Biochemist: The target is the PrcB C-terminal domain-containing protein from Tamilnaduibacter salinus: MIRIRWFAGLLASAALTGCAAIGSSGPVVTASLSSSHCGFTAEGLTLVSSESDWQQLQQDRVGALPPWPARDDRSMLVISMGERPTGGYSIEMRDARIRDELLVIDVLVERPGDGMVSQALTTPCAILNVPSEGWDEVVVKDKTDNLFYQKL

The starting binder is a nanobody, numbered sequentially along its chain: QVQLVESGGGLVQAGGSLRLACIASGRTSRITIMAWFRQAPGKEREFVAAIVVRHGLKYYGESVKGRFTISRDNAKNTVYLQMNRLKPEDTAVYFCAAGEPGYISKRVFFPADFWGQGTQVTVSS

The predicted pose of the binder on its target:
Amino acid sequence: MIRIRWFAGLLASAALTGCAAIGSSGPVVTASLSSSHCGFTAEGLTLVSSESDWQQLQQDRVGALPPWPARDDRSMLVISMGERPTGGYSIEMRDARIRDELLVIDVLVERPGDGMVSQALTTPCAILNVPSEGWDEVVVKDKTDNLFYQKL
Amino acid sequence: QVQLVESGGGLVQAGGSLRLACIASGRTSRITIMAWFRQAPGKEREFVAAIVVRHGLKYYGESVKGRFTISRDNAKNTVYLQMNRLKPEDTAVYFCAAGEPGYISKRVFFPADFWGQGTQVTVSS
């Protein structure tokens, strides 16, 4: 049972740990789907705020969408890359946070390199479970590249 | 109900620099995006750069990326375009634009609600 009395010269590193733990007290956003065949042919962001609208989207497409959130304070955000001429494209959420009513979503986007890919049309997307309130602007970023911005 | 007034255009030699300014006045509280477009004679209007007013997020057309910088002075409702390493193909009328739209992408389909009168930039070889 050892008591720490003095390492007063080490105060610079302690504050980072405490602030990070407090600021991440639960997931703000969870990923519901990442797929190459979502059926959204237009590039951009779509926010769906009701289960009935979500069910209507499901009826209009072949692939299964994830189920509507069980909580009543959630919405679905579709991040669509649009129709692409080949496979090898993907978009996947890595992290998300809200700052000053701005929803910041970090994604990993992959594009075909020089290798062989399928020559079929694809519709890559990510679908996220997001809070219904607390934000009215969103930015989607891949590293330092701002891919999409929308004010809702 | 929003007026945009551009300034800073002129004649410059290739490789030179210019700084354009756009002052917004009127009912500016709903403006979410301010932008620069340009139009050369006989061509369609081309996107140059945009800034999201509240958060300072910046977007650039591919032909100007790395050479032009958009910035904003929030206190003065003024947006600037710093244009460096100018080329003869940068010759155009440059328009300030502003809008309430909630959308920008890398392809930049930005429907502006308000437009300035434009300022001429001429880059000689």

Structural biologist: The structures and outcomes here are computed rather than measured, so they are plausible but unverified predictions.

Biochemist: The binder's Val108, in CDR3, has no steady contact with the target. What does swapping valine 108 to glutamine do?

Structural biologist: The ranking hardly moves, so we keep the starting design. Gln108 only grazes target Glu43. Elsewhere, binder Tyr59 gains backbone hydrogen bonds with target Phe148 and Tyr149, and binder Tyr103 meets target Gly44, to no evident benefit.

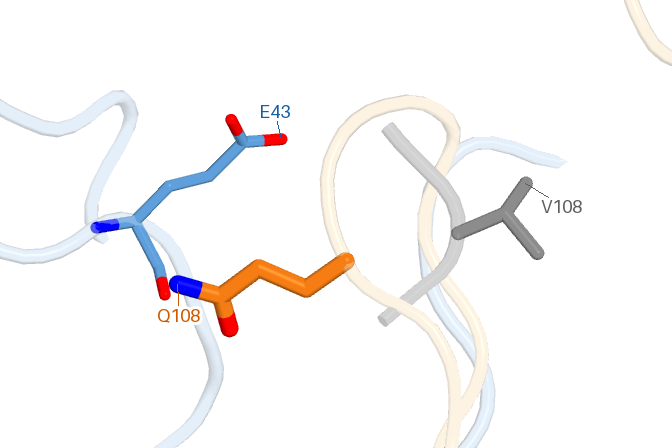
Valine 108 to glutamine near target Glu43, with the old binder laid onto the new pose, the old side chain gray, the new one orange and target residues blue. Dashes in these pictures mark polar contacts in a single prediction; the discussion ignores those that don't recur across predictions.

Biochemist: Ile104 in CDR3 rests against target Tyr149, and their backbones are hydrogen-bonded. What about isoleucine 104 to glutamate?

Structural biologist: It ranks worse and is dropped. No reliable pose emerges, but a charged group is probably a poor substitute for a hydrophobic one against that ring.

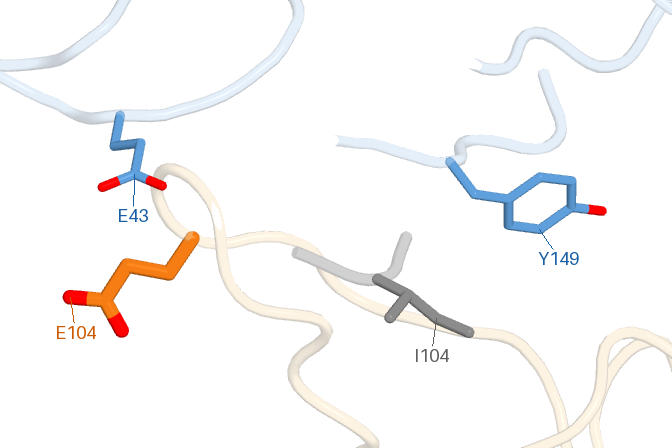
Isoleucine 104 to glutamate, laid onto the earlier pose, with target Glu43 and Tyr149.

Biochemist: His55 in CDR2 touches target Asp100 and Leu102 and hydrogen-bonds to Glu137. How does histidine 55 to methionine fare?

Structural biologist: It comes out behind in the prediction, so histidine stays. The binder's placement becomes uncertain. Methionine has neither a ring nor a side-chain donor for Glu137, and either loss might matter.

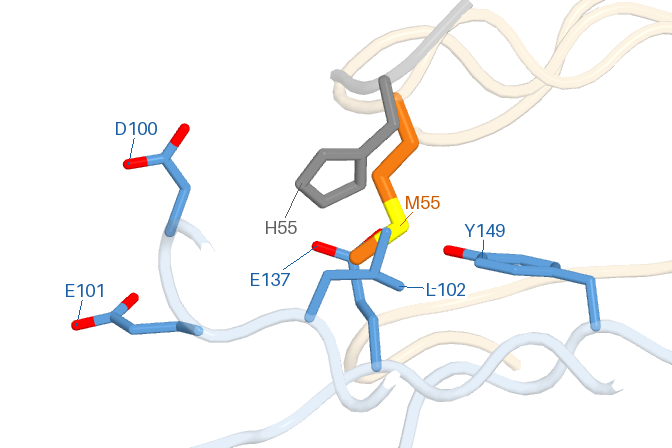
Histidine 55 to methionine, laid onto the earlier pose, with target Asp100, Leu102 and Glu137.

Biochemist: Tyr103 in CDR3 brushes target Glu43, Tyr149 and Gln150. Suppose we swap tyrosine 103 to phenylalanine?

Structural biologist: Predicted affinity is about the same, and the swap isn't kept. Phe103 settles against target Gly44, Phe148 and Gln150, so the hydroxyl seems dispensable.

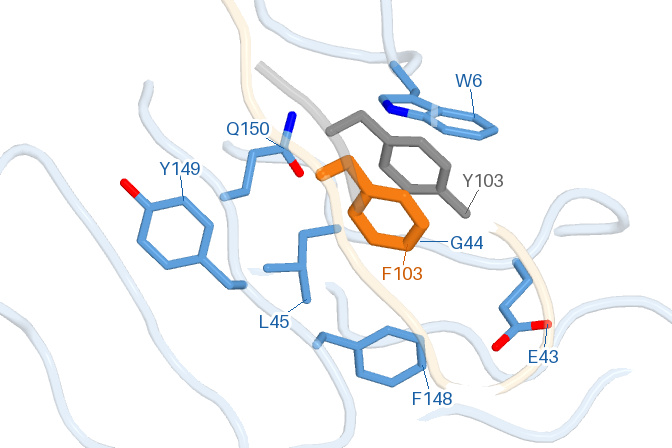
Tyrosine 103 to phenylalanine, with target Gly44, Phe148 and Gln150.

Biochemist: One variant pairs leucine 57 to phenylalanine in CDR2 with arginine 107 to serine in CDR3. Leu57 lies against target Val139 and Tyr149, while Arg107 skims Glu43. What happens?

Structural biologist: It is a better predicted binder and becomes the best design so far, with both swaps carried forward. Phe57 keeps leucine's partners and also reaches target Leu102 and Asn146, while Ser107 hydrogen-bonds to Glu43. Binder Tyr103 gains contact with target Gly44 and Phe148, although binder Arg54 loses its salt bridges to target Glu101 and Asp136. The ring may cover this largely hydrophobic patch more fully, but neither swap can take the credit alone.

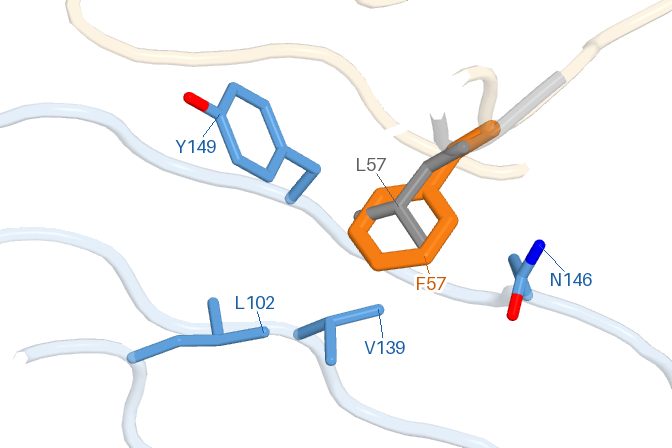
Leucine 57 to phenylalanine, with target Leu102, Val139, Asn146 and Tyr149.

Biochemist: Lys106 in CDR3 forms a salt bridge with target Asp145, and both touches Leu147 and pairs with its backbone. And lysine 106 to leucine?

Structural biologist: It ranks level with the best design so far, which stands. Leu106 gives up the salt bridge, keeps the backbone pairing, and nestles against target Glu43, Met81, Leu147 and Phe148. The new packing may offset the lost charge pair.

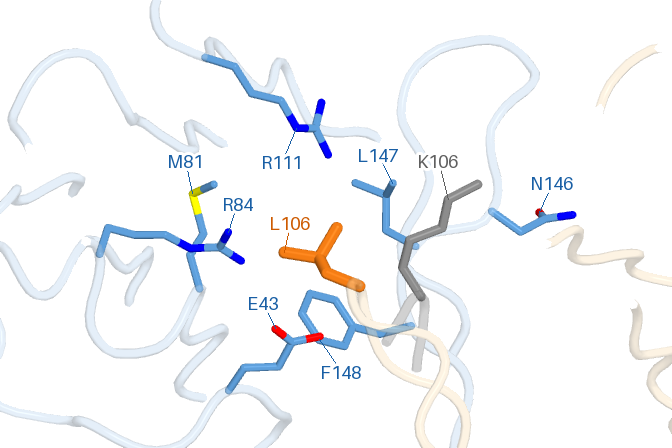
Lysine 106 to leucine, with target Glu43, Met81, Leu147 and Phe148.

Biochemist: Its neighbor Ser105 sits against target Phe148. What comes of serine 105 to arginine?

Structural biologist: There is no real change in the prediction, so serine stays. Arg105 touches target Glu43 and hydrogen-bonds to its backbone, but binder Phe57 and Tyr103 lose some of their packing. The gains and losses plausibly cancel.

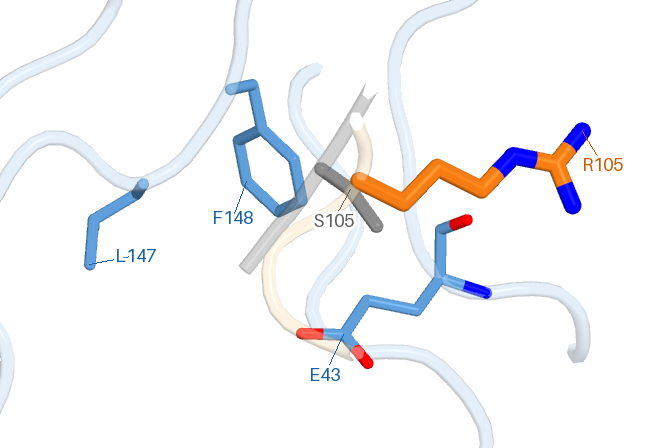
Serine 105 to arginine, with target Glu43 and Phe148.

Biochemist: Val52 in CDR2 also leans on target Tyr149. How about valine 52 to phenylalanine?

Structural biologist: Predicted affinity is far lower, and we keep valine. There is no dependable pose to inspect. Several binder side chains already surround Tyr149, so there may be no room for a ring here.

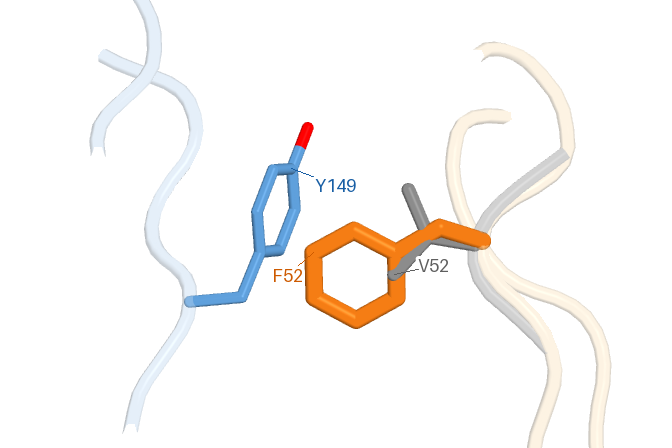
Valine 52 to phenylalanine, laid onto the earlier pose, with target Tyr149.

Biochemist: The binder's Pro101, in CDR3, makes only glancing contact with target Lys151. What does proline 101 to serine give?

Structural biologist: This variant comes out ahead in the prediction and is now the best design so far. Ser101 lies against Lys151, as does Thr32 from the binder's CDR1, while binder Lys106 loses its packing with target Leu147. Removing proline's backbone constraint may let the loop settle closer to Lys151.

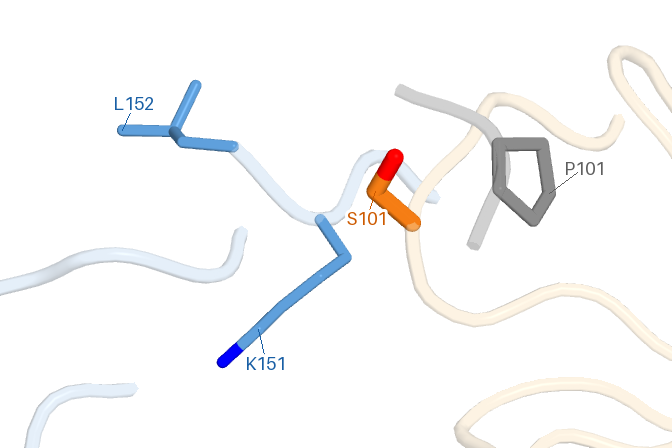
Proline 101 to serine, with target Lys151 and Leu152.

Biochemist: Tyr59 in CDR2 lies against target Asn146 and Tyr149. Where does tyrosine 59 to threonine land?

Structural biologist: Far behind in the prediction, so it is discarded. Thr59 scarcely reaches Asn146 and misses Tyr149, and the binder's Ser101 and Tyr103 lose contacts too. A new salt bridge from binder Lys65 to target Asp145 doesn't rescue it. Threonine is probably too short to fill the space.

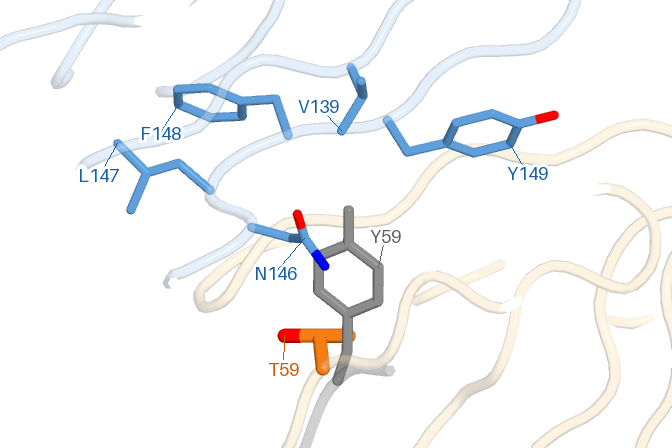
Tyrosine 59 to threonine, with target Asn146 and Tyr149.

Biochemist: The binder's Gly102, in CDR3, makes a backbone hydrogen bond with target Lys151. What about glycine 102 to lysine?

Structural biologist: That is a much poorer predicted binder, and glycine stays. The backbone bond survives and the new side chain touches Lys151, but binder Ser101 loses that residue and binder Tyr59 loses target Tyr149. The loop may need glycine's small size or backbone freedom, and adjacent positive charges could add to the cost.

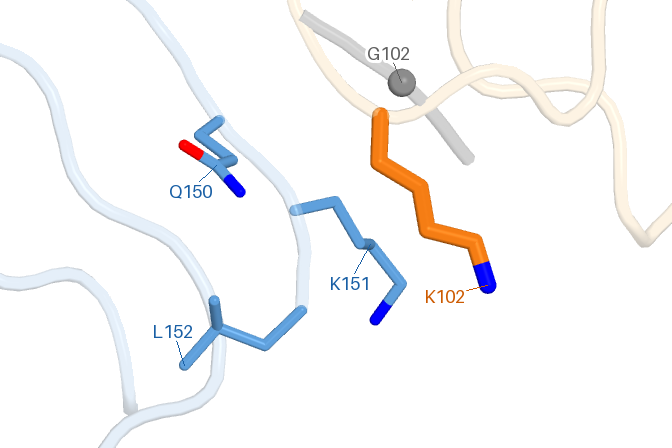
Glycine 102 to lysine, with target Gln150, Lys151 and Leu152.

Biochemist: Back at binder Ile104, with its packing and backbone bond to target Tyr149, what does isoleucine 104 to valine do?

Structural biologist: It ranks better, making it the best design so far. Val104 makes the same contacts, so they don't explain the gain. Unlike glutamate, valine stays hydrophobic and branched near the backbone, and its smaller size may fit more comfortably.

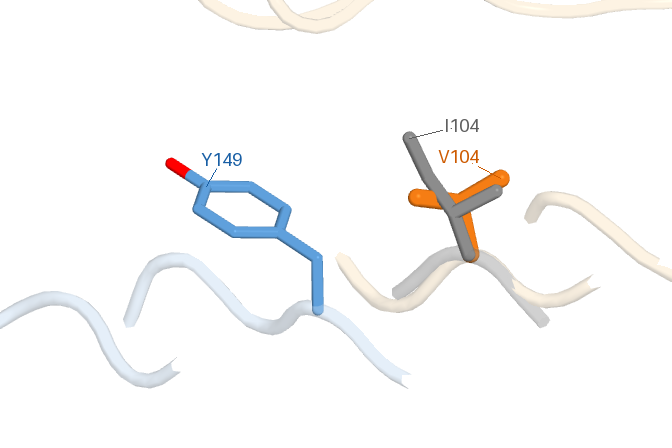
Isoleucine 104 to valine, with target Tyr149.

Biochemist: Binder Tyr59 now hydrogen-bonds to the backbone of target Asn146, besides touching that residue and Tyr149. And tyrosine 59 to histidine?

Structural biologist: Predicted affinity is lower, so tyrosine remains. His59 holds on to Asn146, hydrogen bond included, but touches target Phe148 instead of Tyr149. Threonine also loses Tyr149, which suggests this position needs a side chain large enough to span both partners.

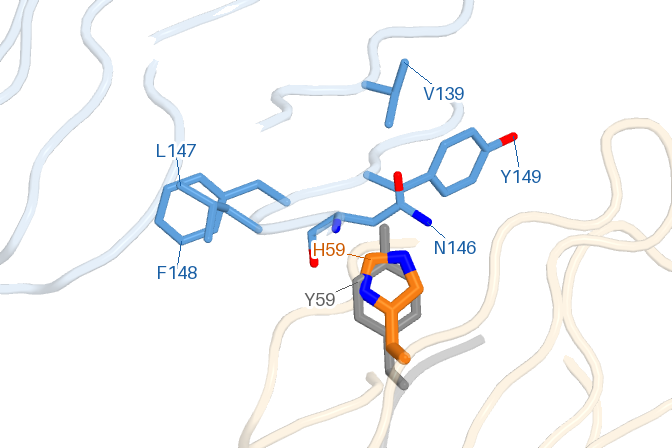
Tyrosine 59 to histidine, with target Asn146, Phe148 and Tyr149.

Biochemist: At this stage binder Tyr103 hydrogen-bonds to target Glu43 and covers Gly44, Leu45, Phe148 and Gln150. How does tyrosine 103 to methionine compare?

Structural biologist: The two rank about equally, and we stay with tyrosine. Met103 keeps Gly44, Leu45 and Gln150 but lets go of Glu43 and Phe148. Taken with phenylalanine, this suggests a bulky, mostly nonpolar side chain is enough.

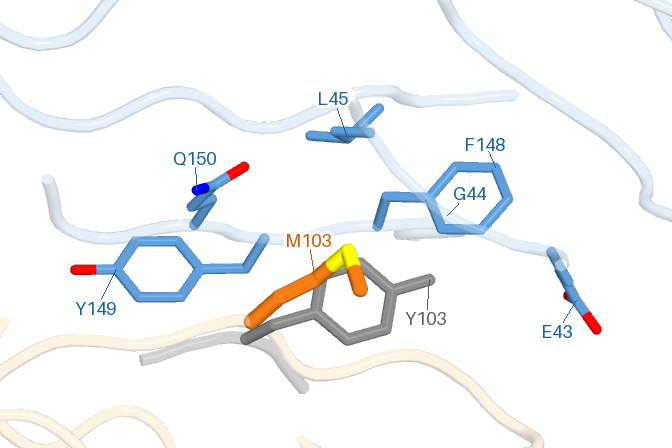
Tyrosine 103 to methionine, with target Gly44, Leu45, Phe148 and Gln150.

Biochemist: Another variant combines histidine 55 to tyrosine with valine 108 to glutamine. His55 touches target Leu102 and Glu137, hydrogen-bonding to the latter, and Val108 still has no steady partner. What is the result?

Structural biologist: Predicted affinity is essentially unchanged, and neither swap is kept. Tyr55 preserves histidine's contacts and adds target Tyr149, Gln108 again grazes Glu43, and binder Phe57 slips off target Leu102. Unlike methionine, tyrosine offers a ring and a donor, which may be why it is tolerated.

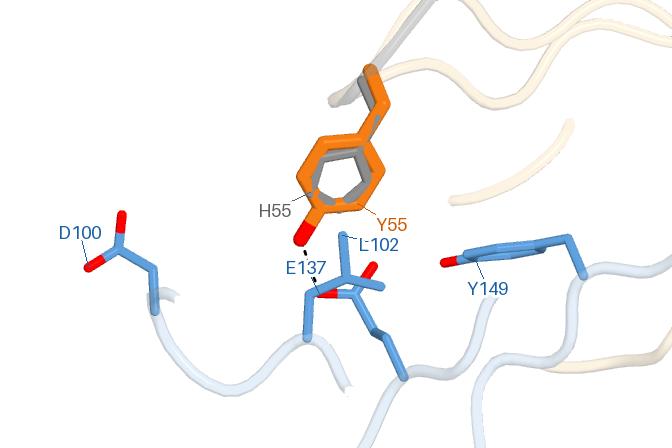
Histidine 55 to tyrosine, with target Leu102, Glu137 and Tyr149.

Biochemist: Binder Phe57 spans target Leu102, Val139, Asn146 and Tyr149, and binder Gly102 pairs with the backbone of target Lys151. What if phenylalanine 57 to leucine comes with glycine 102 to serine?

Structural biologist: The variant ranks far worse, and both swaps are dropped. Leu57 retains only Val139. Ser102 loses the backbone bond and merely brushes target Tyr149, Gln150 and Lys151, while binder Ser101 also comes off Lys151. Either swap could be responsible, though the result fits the earlier hints favoring a ring at 57 and glycine at 102.

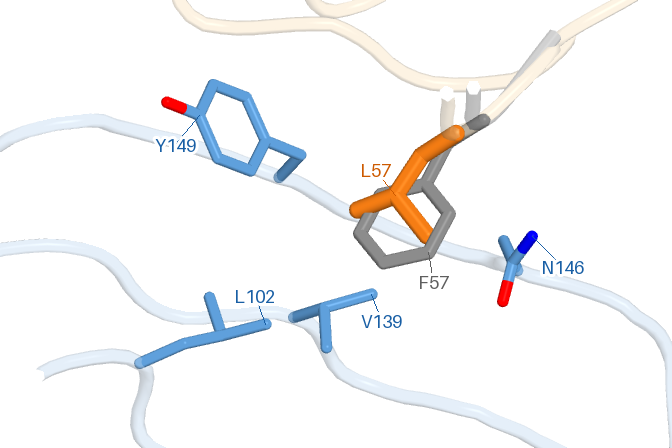
Phenylalanine 57 to leucine, with target Leu102, Val139, Asn146 and Tyr149.

Biochemist: Gly99 in CDR3 has no lasting contact with the target. What about glycine 99 to alanine?

Structural biologist: It is a comparable predicted binder, so glycine stays. Ala99 finds no partner either, and small packing losses at binder His55 and Phe57 carry no apparent cost.

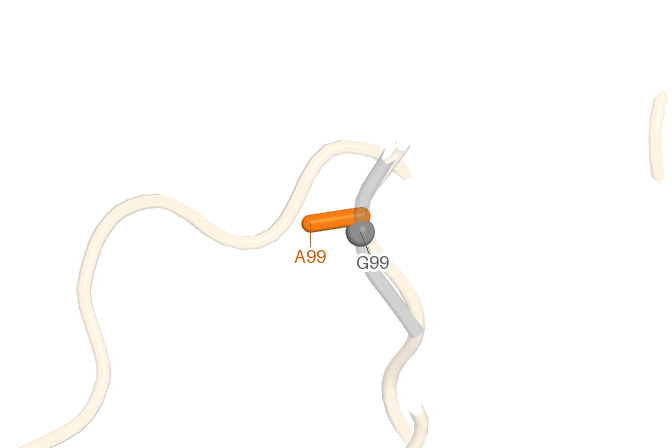
Glycine 99 to alanine, with no target residue close enough to be drawn.

Biochemist: Which design is best overall?

Structural biologist: The one carrying leucine 57 to phenylalanine, proline 101 to serine, isoleucine 104 to valine and arginine 107 to serine. It ranks far better than the start, and its interface is predicted with confidence.

Its sequence is: QVQLVESGGGLVQAGGSLRLACIASGRTSRITIMAWFRQAPGKEREFVAAIVVRHGFKYYGESVKGRFTISRDNAKNTVYLQMNRLKPEDTAVYFCAAGESGYVSKSVFFPADFWGQGTQVTVSS

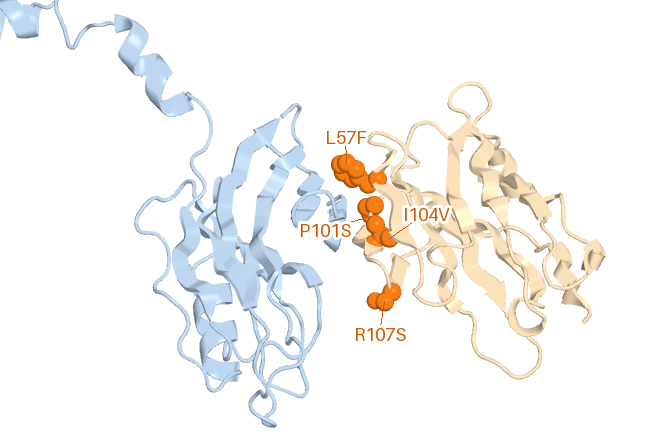
The whole final complex, with the target pale blue, the binder pale orange and the side chains that differ from the start as orange spheres.

Biochemist: So what does this target want from a binder?

Structural biologist: The predictions favor close packing around the target's strand from Asn146 to Lys151, centered on Tyr149. The binder surrounds that ring with Ile33, Val52, Phe57, Tyr59 and Val104. Compact hydrophobic side chains suit positions 52 and 104, tyrosine suits 59, and phenylalanine probably suits 57, though it is never changed alone.

CDR3 pairs with the strand's backbone through Gly102 and Val104, and serine is favored over proline at 101, beside target Lys151. In CDR2, Arg54 forms a salt bridge with target Glu137, and position 55 appears to want a ring that can hydrogen-bond to the same residue. Position 103 accepts various bulky side chains, while the swaps at 99, 105, 106 and 108 make little difference.

The predictions argue against glutamate at 104, a bulky ring at 52, methionine at 55, smaller residues at 59 and, probably, any side chain at 102.